# Fitting a minibinder to a DUF4440 protein

A tryptophan on one of the target's helices meets both a strand and a helix of our 70-residue minibinder, and beside it lies a largely nonpolar surface. The target is a DUF4440 domain-containing protein from Actinomycetes.

Target sequence: MNAHDTETEPFAGLHAHLAAYVTAFNAGDAQAVDQVYEEASVVVPSPGVPMTGPARAAATAHLLSWGLPIEAALRHVYVCGDIALLIVDWAIRGTAPDGTAVDLSGTSTDVVRQGPDGRWCYVIDNPFGTAMPESGAG

Starting binder: SKPMYLNQYDYPAIMMLGGVLAELPDDVDVNDITLEYIKDVLRKNGVEESEVDALAERTYEFYEMTVKNL

In silico complex, binder last:
């Protein structure tokens, strides 16, 4: 009984984490976005390119300043204790205020950790997962 | 001025320019950012040496197209 009643609890909190990120992102609220990250978290804007600390926060704020919405769909979740791996399909699309056309998309592989308050926060935010597509060739 | 088009290959430059601007010393004019400065910032942030030149060039191009565009 109790195991069945709780089998969706990790998923609910992980969906809440992603929803908080998307809501804050789409509000353009860099401070709120930063709150879903651990202080020592790493963002990997492309393979081999880590960002931490104030640079990570500033990078996120700059992305948000473009004023374009993100859509994100949780494809897979793998939970191990207080650690989870999220596979997320995401896209940022639209026209920025200065007329710039934007079409960013990818599938992230993110690591989140559950804190003492029960909330999940990013430890590793890895927007392009395995690799940027090499073939710009097609 | 001409509208830009950004895709997923520009995401790293968007993120990195944010970091570069945040690390810019108060007494340095944002219009004076150089390619070599961007490379120094990338190395300081732990970017693998094999990635530095290409990402810095992309970041510098993005900086010229956005920050210098009044």
């Amino acid at each position: 009984m109790n195991a069945h009643d709780t089998e969706t609890e990790p998923f609910a909190g992980l969906h809440a984490h992603l929803a908080a990120y998307v809501t804050a992102f789409n509000a353009g609220d860099a401070q709120a976005v930063d709150q879903v990250y651990e202080e020592a978290s790493v963002v990997v804007p492309s393979p081999g390119v880590p960002m931490t600390g104030p640079a990570r926060a500033a990078a996120t704020a700059h992305l948000l300043s473009w004023g374009l919405p993100i859509e994100a769909a949780l494809r897979h979740v793998y939970v191990c204790g207080d650690i989870a791996l999220l596979i997320v399909d995401w896209a940022i699309r639209g026209t920025a205020p200065d007329g710039t056309a934007v079409d960013l998309s990818g599938t992230s592989t993110d690591v989140v950790r559950q804190g003492p308050d029960g909330r999940w926060c990013y430890v590793i935010d890895n927007p392009f997962g395995t690799a940027m597509p090499e073939s710009g060739a097609g | 001025s001409k509208p830009m088009y950004l895709n997923q290959y520009d995401y790293p430059a968007i993120m990195m320019l944010g970091g570069v601007l945040a690390e810019l010393p108060d007494d340095v004019d944002v219009n004076d950012i150089t390619l070599e400065y961007i490379k120094d910032v990338l190395r300081k942030n732990g970017v693998e040496e094999s990635e530095v030149d290409a990402l810095a060039e992309r970041t510098y191009e993005f900086y010229e197209m956005t920050v210098k565009n009044l």

Every structure and outcome here is a prediction, with no measured affinity behind it. Each variant mutates the best binder so far, which we call the template.

## The first and third helices

We begin with Met16Phe and Gly19Met in the binder's first helix, a pair predicted to be strongly deleterious. In the template, Met16 rests on target Met51, while Gly19 grazes target Met51, Ala55 and Ala59. The added bulk may crowd this patch, but the variant cannot be placed reliably, and neither mutation can be singled out.

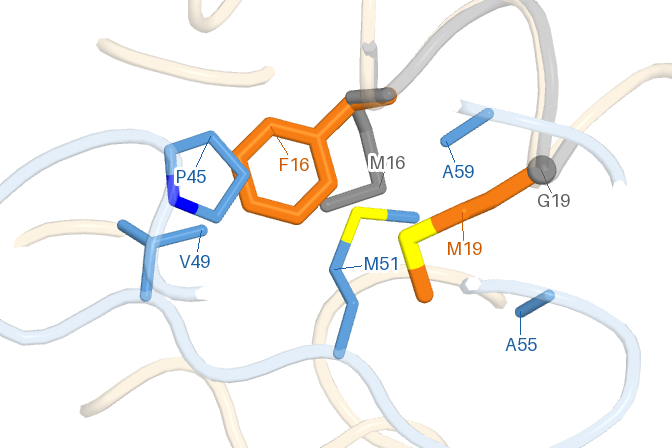
Met16Phe and Gly19Met are overlaid on the template's pose, with old side chains gray, new ones orange, and target residues, including Met51, Ala55 and Ala59, blue. Only one of the repeated predictions is pictured each time, with dashes for its possible hydrogen bonds; the text counts only contacts that most of the models share.

With Phe62Ile and Met65His in the third helix, the modelled interface improves, giving a new template. Binder residue 62 eases away from our tryptophan, target Trp66, while binder Ile14 gains contact with it, and His65 just reaches target Asp98. Perhaps removing the phenyl ring lets the first helix settle against the tryptophan.

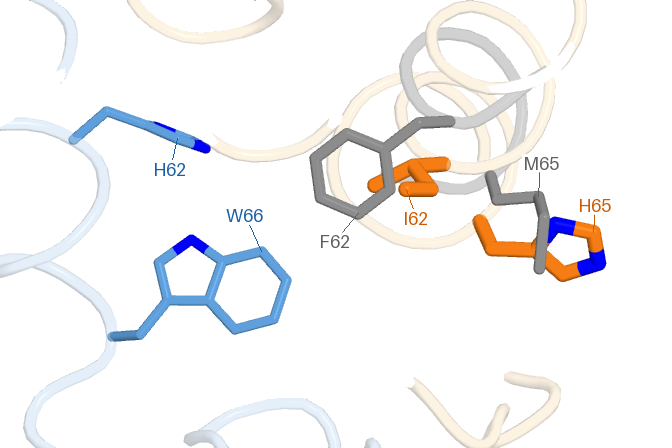
Phe62Ile and Met65His appear with target His62 and Trp66.

## Along the first helix

Gln8Arg with Tyr9Phe is computed to be unfavorable. Arg8 keeps contact with target Phe128 and adds a backbone hydrogen bond to target Asp103, while Phe9 meets target Glu134. Elsewhere, binder Val47 leaves target Val49, and binder Glu48 loses its backbone bond to target Gly48. These loop losses may outweigh the local gains.

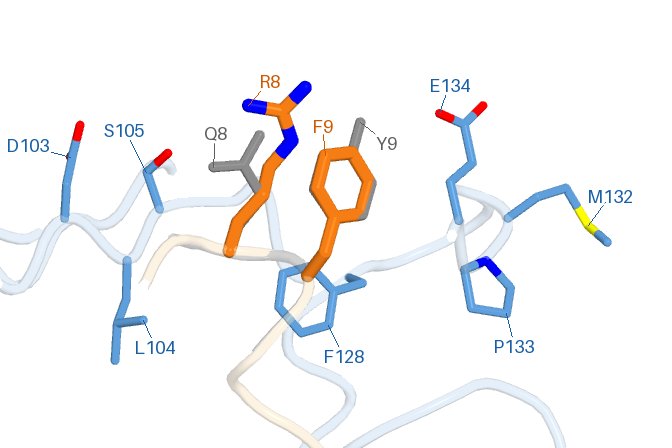
Gln8Arg and Tyr9Phe are shown near target Asp103, Phe128 and Glu134.

Pairing Tyr9Phe with Tyr11Ala makes the design much less likely to bind, by the model. Tyr11 nestles among target Pro45, Leu63, Trp90, Pro127 and Phe128. Alanine would probably leave that hydrophobic pocket empty, though no dependable complex emerges to show it.

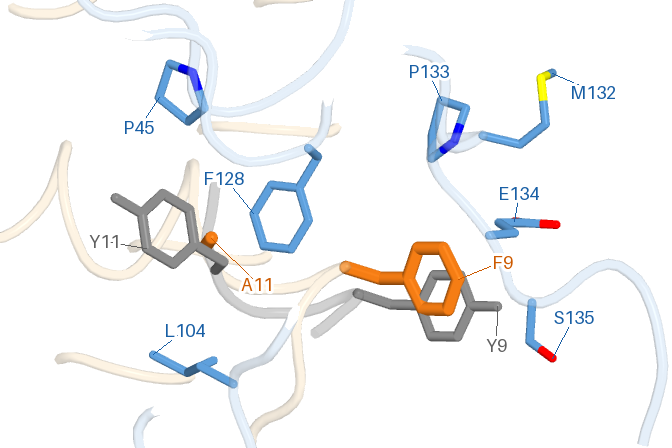
Tyr9Phe and Tyr11Ala appear with target Pro45, Phe128 and Pro133.

Farther along, Leu21Asp alone is predicted to weaken binding greatly. Leucine only brushes target His62, and aspartate makes no lasting contact, so the interface explains little. A charge here might disturb the binder's own packing.

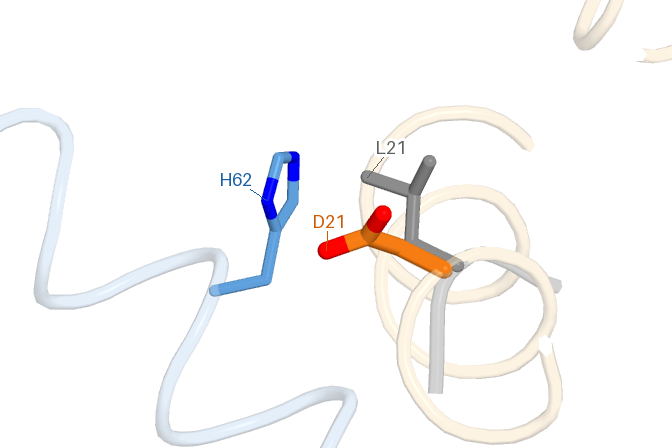
Leu21Asp is drawn beside target His62.

Tyr11Leu, with Leu70Arg at the binder's tail, is predicted to be beneficial, and both carry forward. Leu11 retains target Pro45, Leu63, Trp90 and Pro127 but gives up Phe128. Neither residue at position 70 makes steady contact. The pocket apparently accepts a substantial aliphatic side chain in place of a ring.

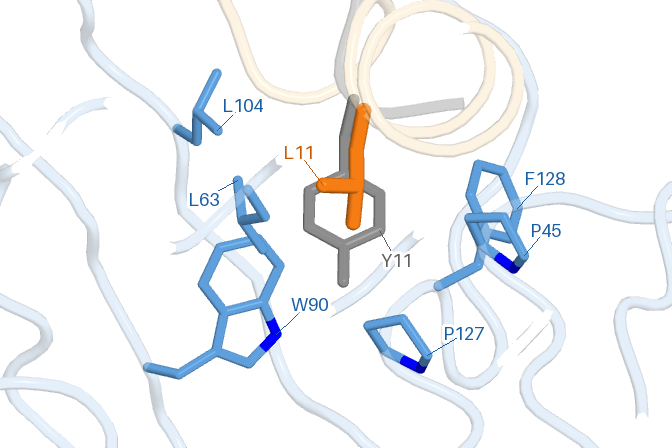
Tyr11Leu sits among target Pro45, Leu63, Trp90, Pro127 and Phe128.

## The strand and the surrounding helices

Leu6Trp in the strand and Gly18Ser in the first helix are computed to be highly unfavorable together. Leu6 lies against target Trp66 and Thr100, its backbone hydrogen-bonded to target Ala101 and Asp103. Gly18 skims target Ala58, Ala59 and His62. Either site could be short of room, but the model finds no convincing arrangement to inspect.

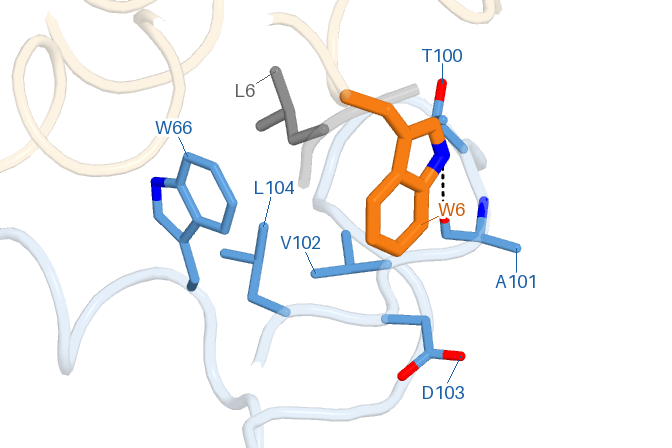
Leu6Trp is shown with target Trp66, Thr100, Ala101 and Asp103.

Asn45Asp and His65Asn, in the second and third helices, are predicted to be neutral, so the template stands. Binder residue 45 still grazes target Pro50 and Ala55, and residue 65 still grazes target Asp98. Such marginal contacts probably put little at stake.

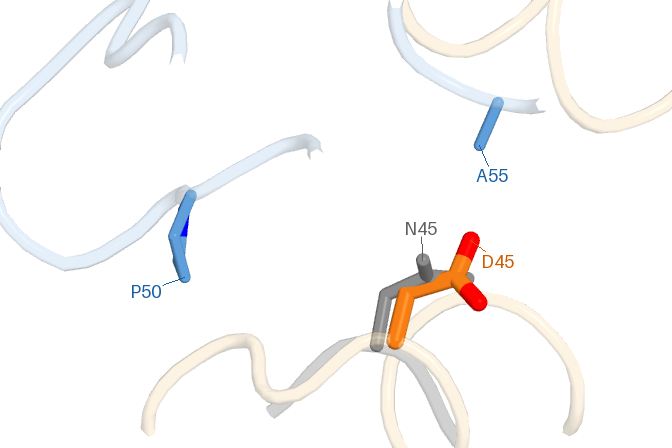
Asn45Asp appears near target Pro50 and Ala55.

With Pro12Phe and Leu17His in the first helix, the modelled interface deteriorates sharply. Pro12 fits against target Pro45 and Ser46, and Leu17 against target His62. The variant has no reliable placement; crowding by phenylalanine and the added polarity of histidine are both plausible causes.

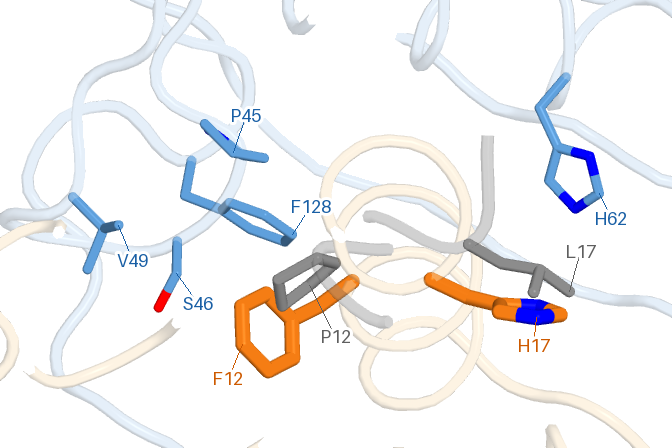
Pro12Phe and Leu17His are drawn with target Pro45, Ser46 and His62.

Gly19Trp in the first helix and Thr66Met in the third make the design more likely to bind, by the model, and both enter the template. Trp19 covers target Pro54, Ala55 and Ala58, where glycine offers little. Met66 keeps contact with target Trp66 and extends to Asp98 and Thr100. Binder Tyr9 also gains a hydrogen bond to the backbone of target Met132. Both new side chains seem to fill unused space, and we cannot divide the credit.

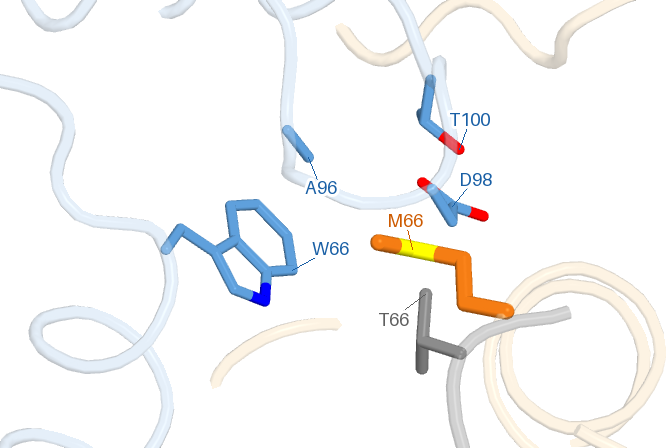
Thr66Met is shown among target Trp66, Ala96, Asp98 and Thr100.

## The tail and the strand's edge

Arg70Ser is computed to make no real difference, and arginine stays. Its faint contact with target Asp98 disappears, suggesting that the tail contributes little.

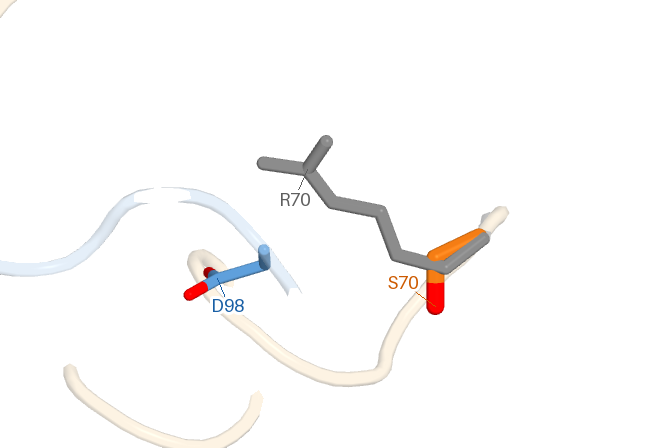
Arg70Ser appears with target Asp98.

Tyr5His is predicted to be neutral and is not kept. Either ring leans on target Ala101, which may be all this strand position needs.

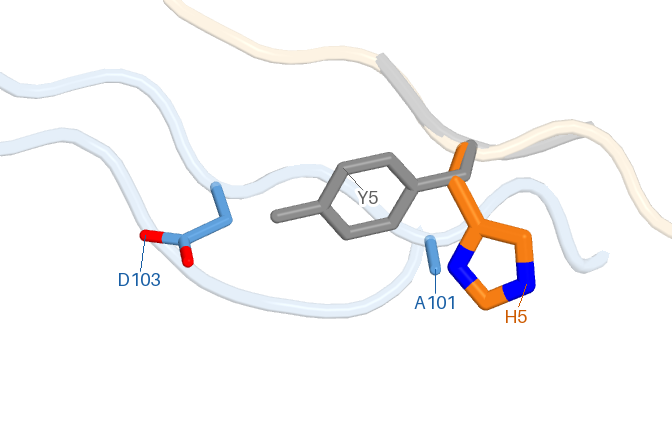
Tyr5His is drawn beside target Ala101 and Asp103.

## The first helix and its neighbors

With Trp19Val alone, the modelled interface improves, and valine joins the template. It retains target Ala55 and trades Pro54 and Ala58 for Ala59. A compact hydrophobic group probably sits more comfortably against this alanine-rich helix than a broad indole.

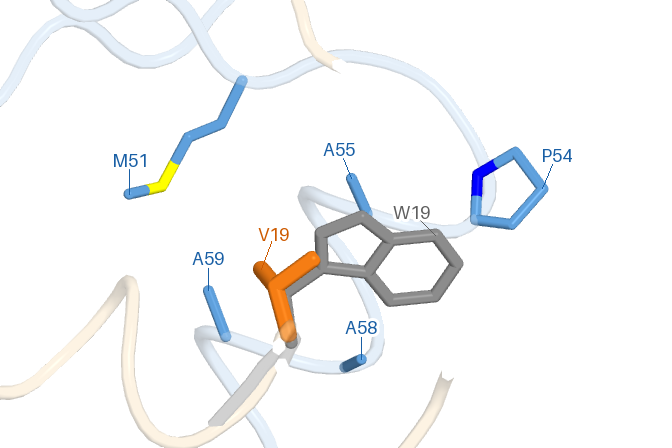
Trp19Val is shown with target Pro54, Ala55, Ala58 and Ala59.

Gln8Asn with Ile14Phe is predicted to weaken binding. Both positions lose contact with target Leu104, although Asn8 hydrogen-bonds to the backbone of target Ser105 and Phe14 adds target His62 and Leu63. Binder Tyr9 loses its bond to target Met132, and binder Leu11 leaves target Pro45. The helix may be shifting into a poorer seat.

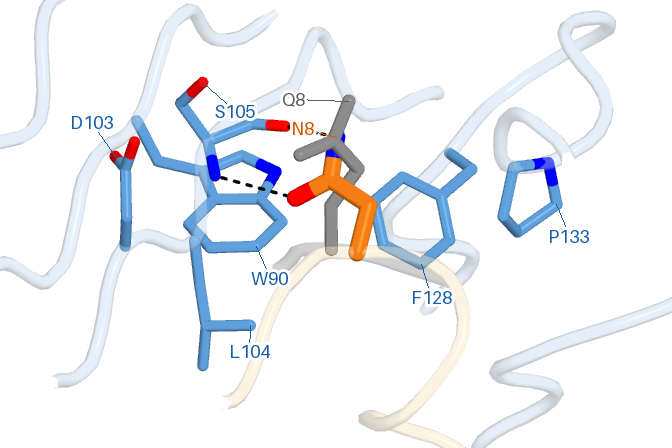
Gln8Asn appears near target Leu104, Ser105 and Phe128.

Leu17Tyr and Asn45Tyr together are predicted to be severely deleterious. Tyr17 still meets target His62, and Tyr45 now presses on target Met51 and Ala55. However, binder Gln8 loses target Leu104, and binder Tyr9 loses target Phe128 and Met132. The rings may displace the first helix, though other contacts form and the size of the drop remains unexplained.

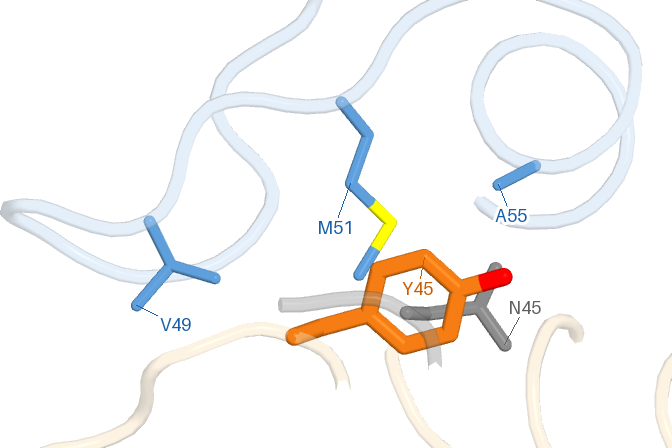
Asn45Tyr is drawn with target Val49, Met51 and Ala55.

Combining Tyr5His with Glu57Lys leaves the modelled interface about as good, and we keep neither. His5 preserves the strand's contact with target Ala101, while residue 57, in the binder's third helix, has no lasting target contact with either charge.

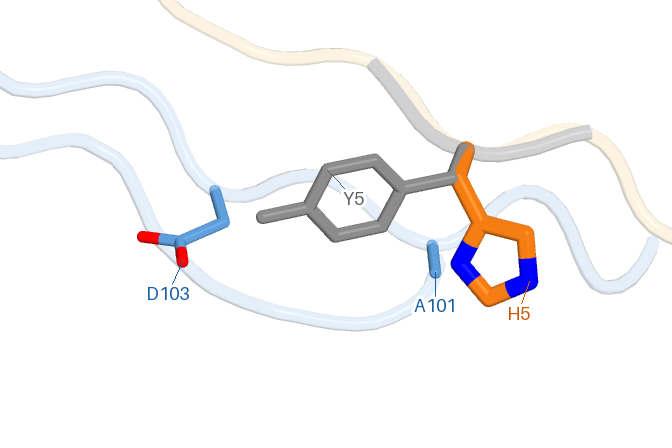
Tyr5His is shown near target Ala101 and Asp103.

Ile14Tyr with Met66Val is computed to be very unfavorable. Like phenylalanine, Tyr14 exchanges target Leu104 for His62 and Leu63. The shorter Val66 loses target Trp66 and scarcely reaches Asp98 and Thr100. Either loss could contribute.

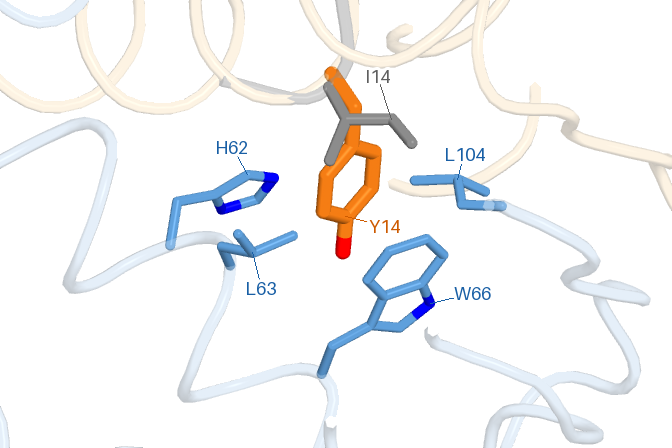
Ile14Tyr sits among target His62, Leu63, Trp66 and Leu104.

## The whole interface

The best design is the Trp19Val variant, which the model places confidently and finds far more likely to bind than the start. Relative to that start, it carries Tyr11Leu, Gly19Val, Phe62Ile, Met65His, Thr66Met and Leu70Arg.

Final binder: SKPMYLNQYDLPAIMMLGVVLAELPDDVDVNDITLEYIKDVLRKNGVEESEVDALAERTYEIYEHMVKNR

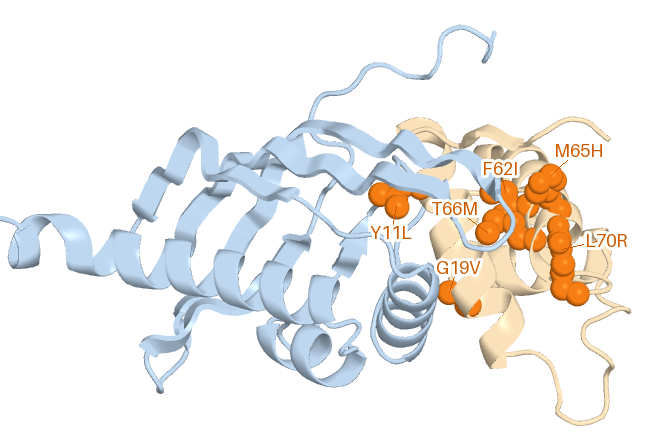
The final complex shows the target in pale blue and the binder in pale orange, with side chains that differ from the start as orange spheres.

So what does this target want? The predictions favor a binder strand that pairs its backbone with target Ala101 and Asp103, beside a helix of moderately sized hydrophobic residues. On that helix, Leu11 occupies the pocket at target Trp90, Ile14 spans target Trp66 and Leu104, and Val19 fits target Ala55 and Ala59. Binder Pro12, Met15, Met16 and Leu17 extend this face, while Gln8 and Tyr9 supply a more polar edge. Around target Trp66, the favored design adds aliphatic Leu6 and Ile62 and a long, flexible Met66.

The predictions argue against aspartate at binder position 21. They also disfavor variants with aromatic rings at 6, 12, 14, 16, 17 or 45, alanine at 11, or valine at 66, although each of those warnings rests on paired mutations.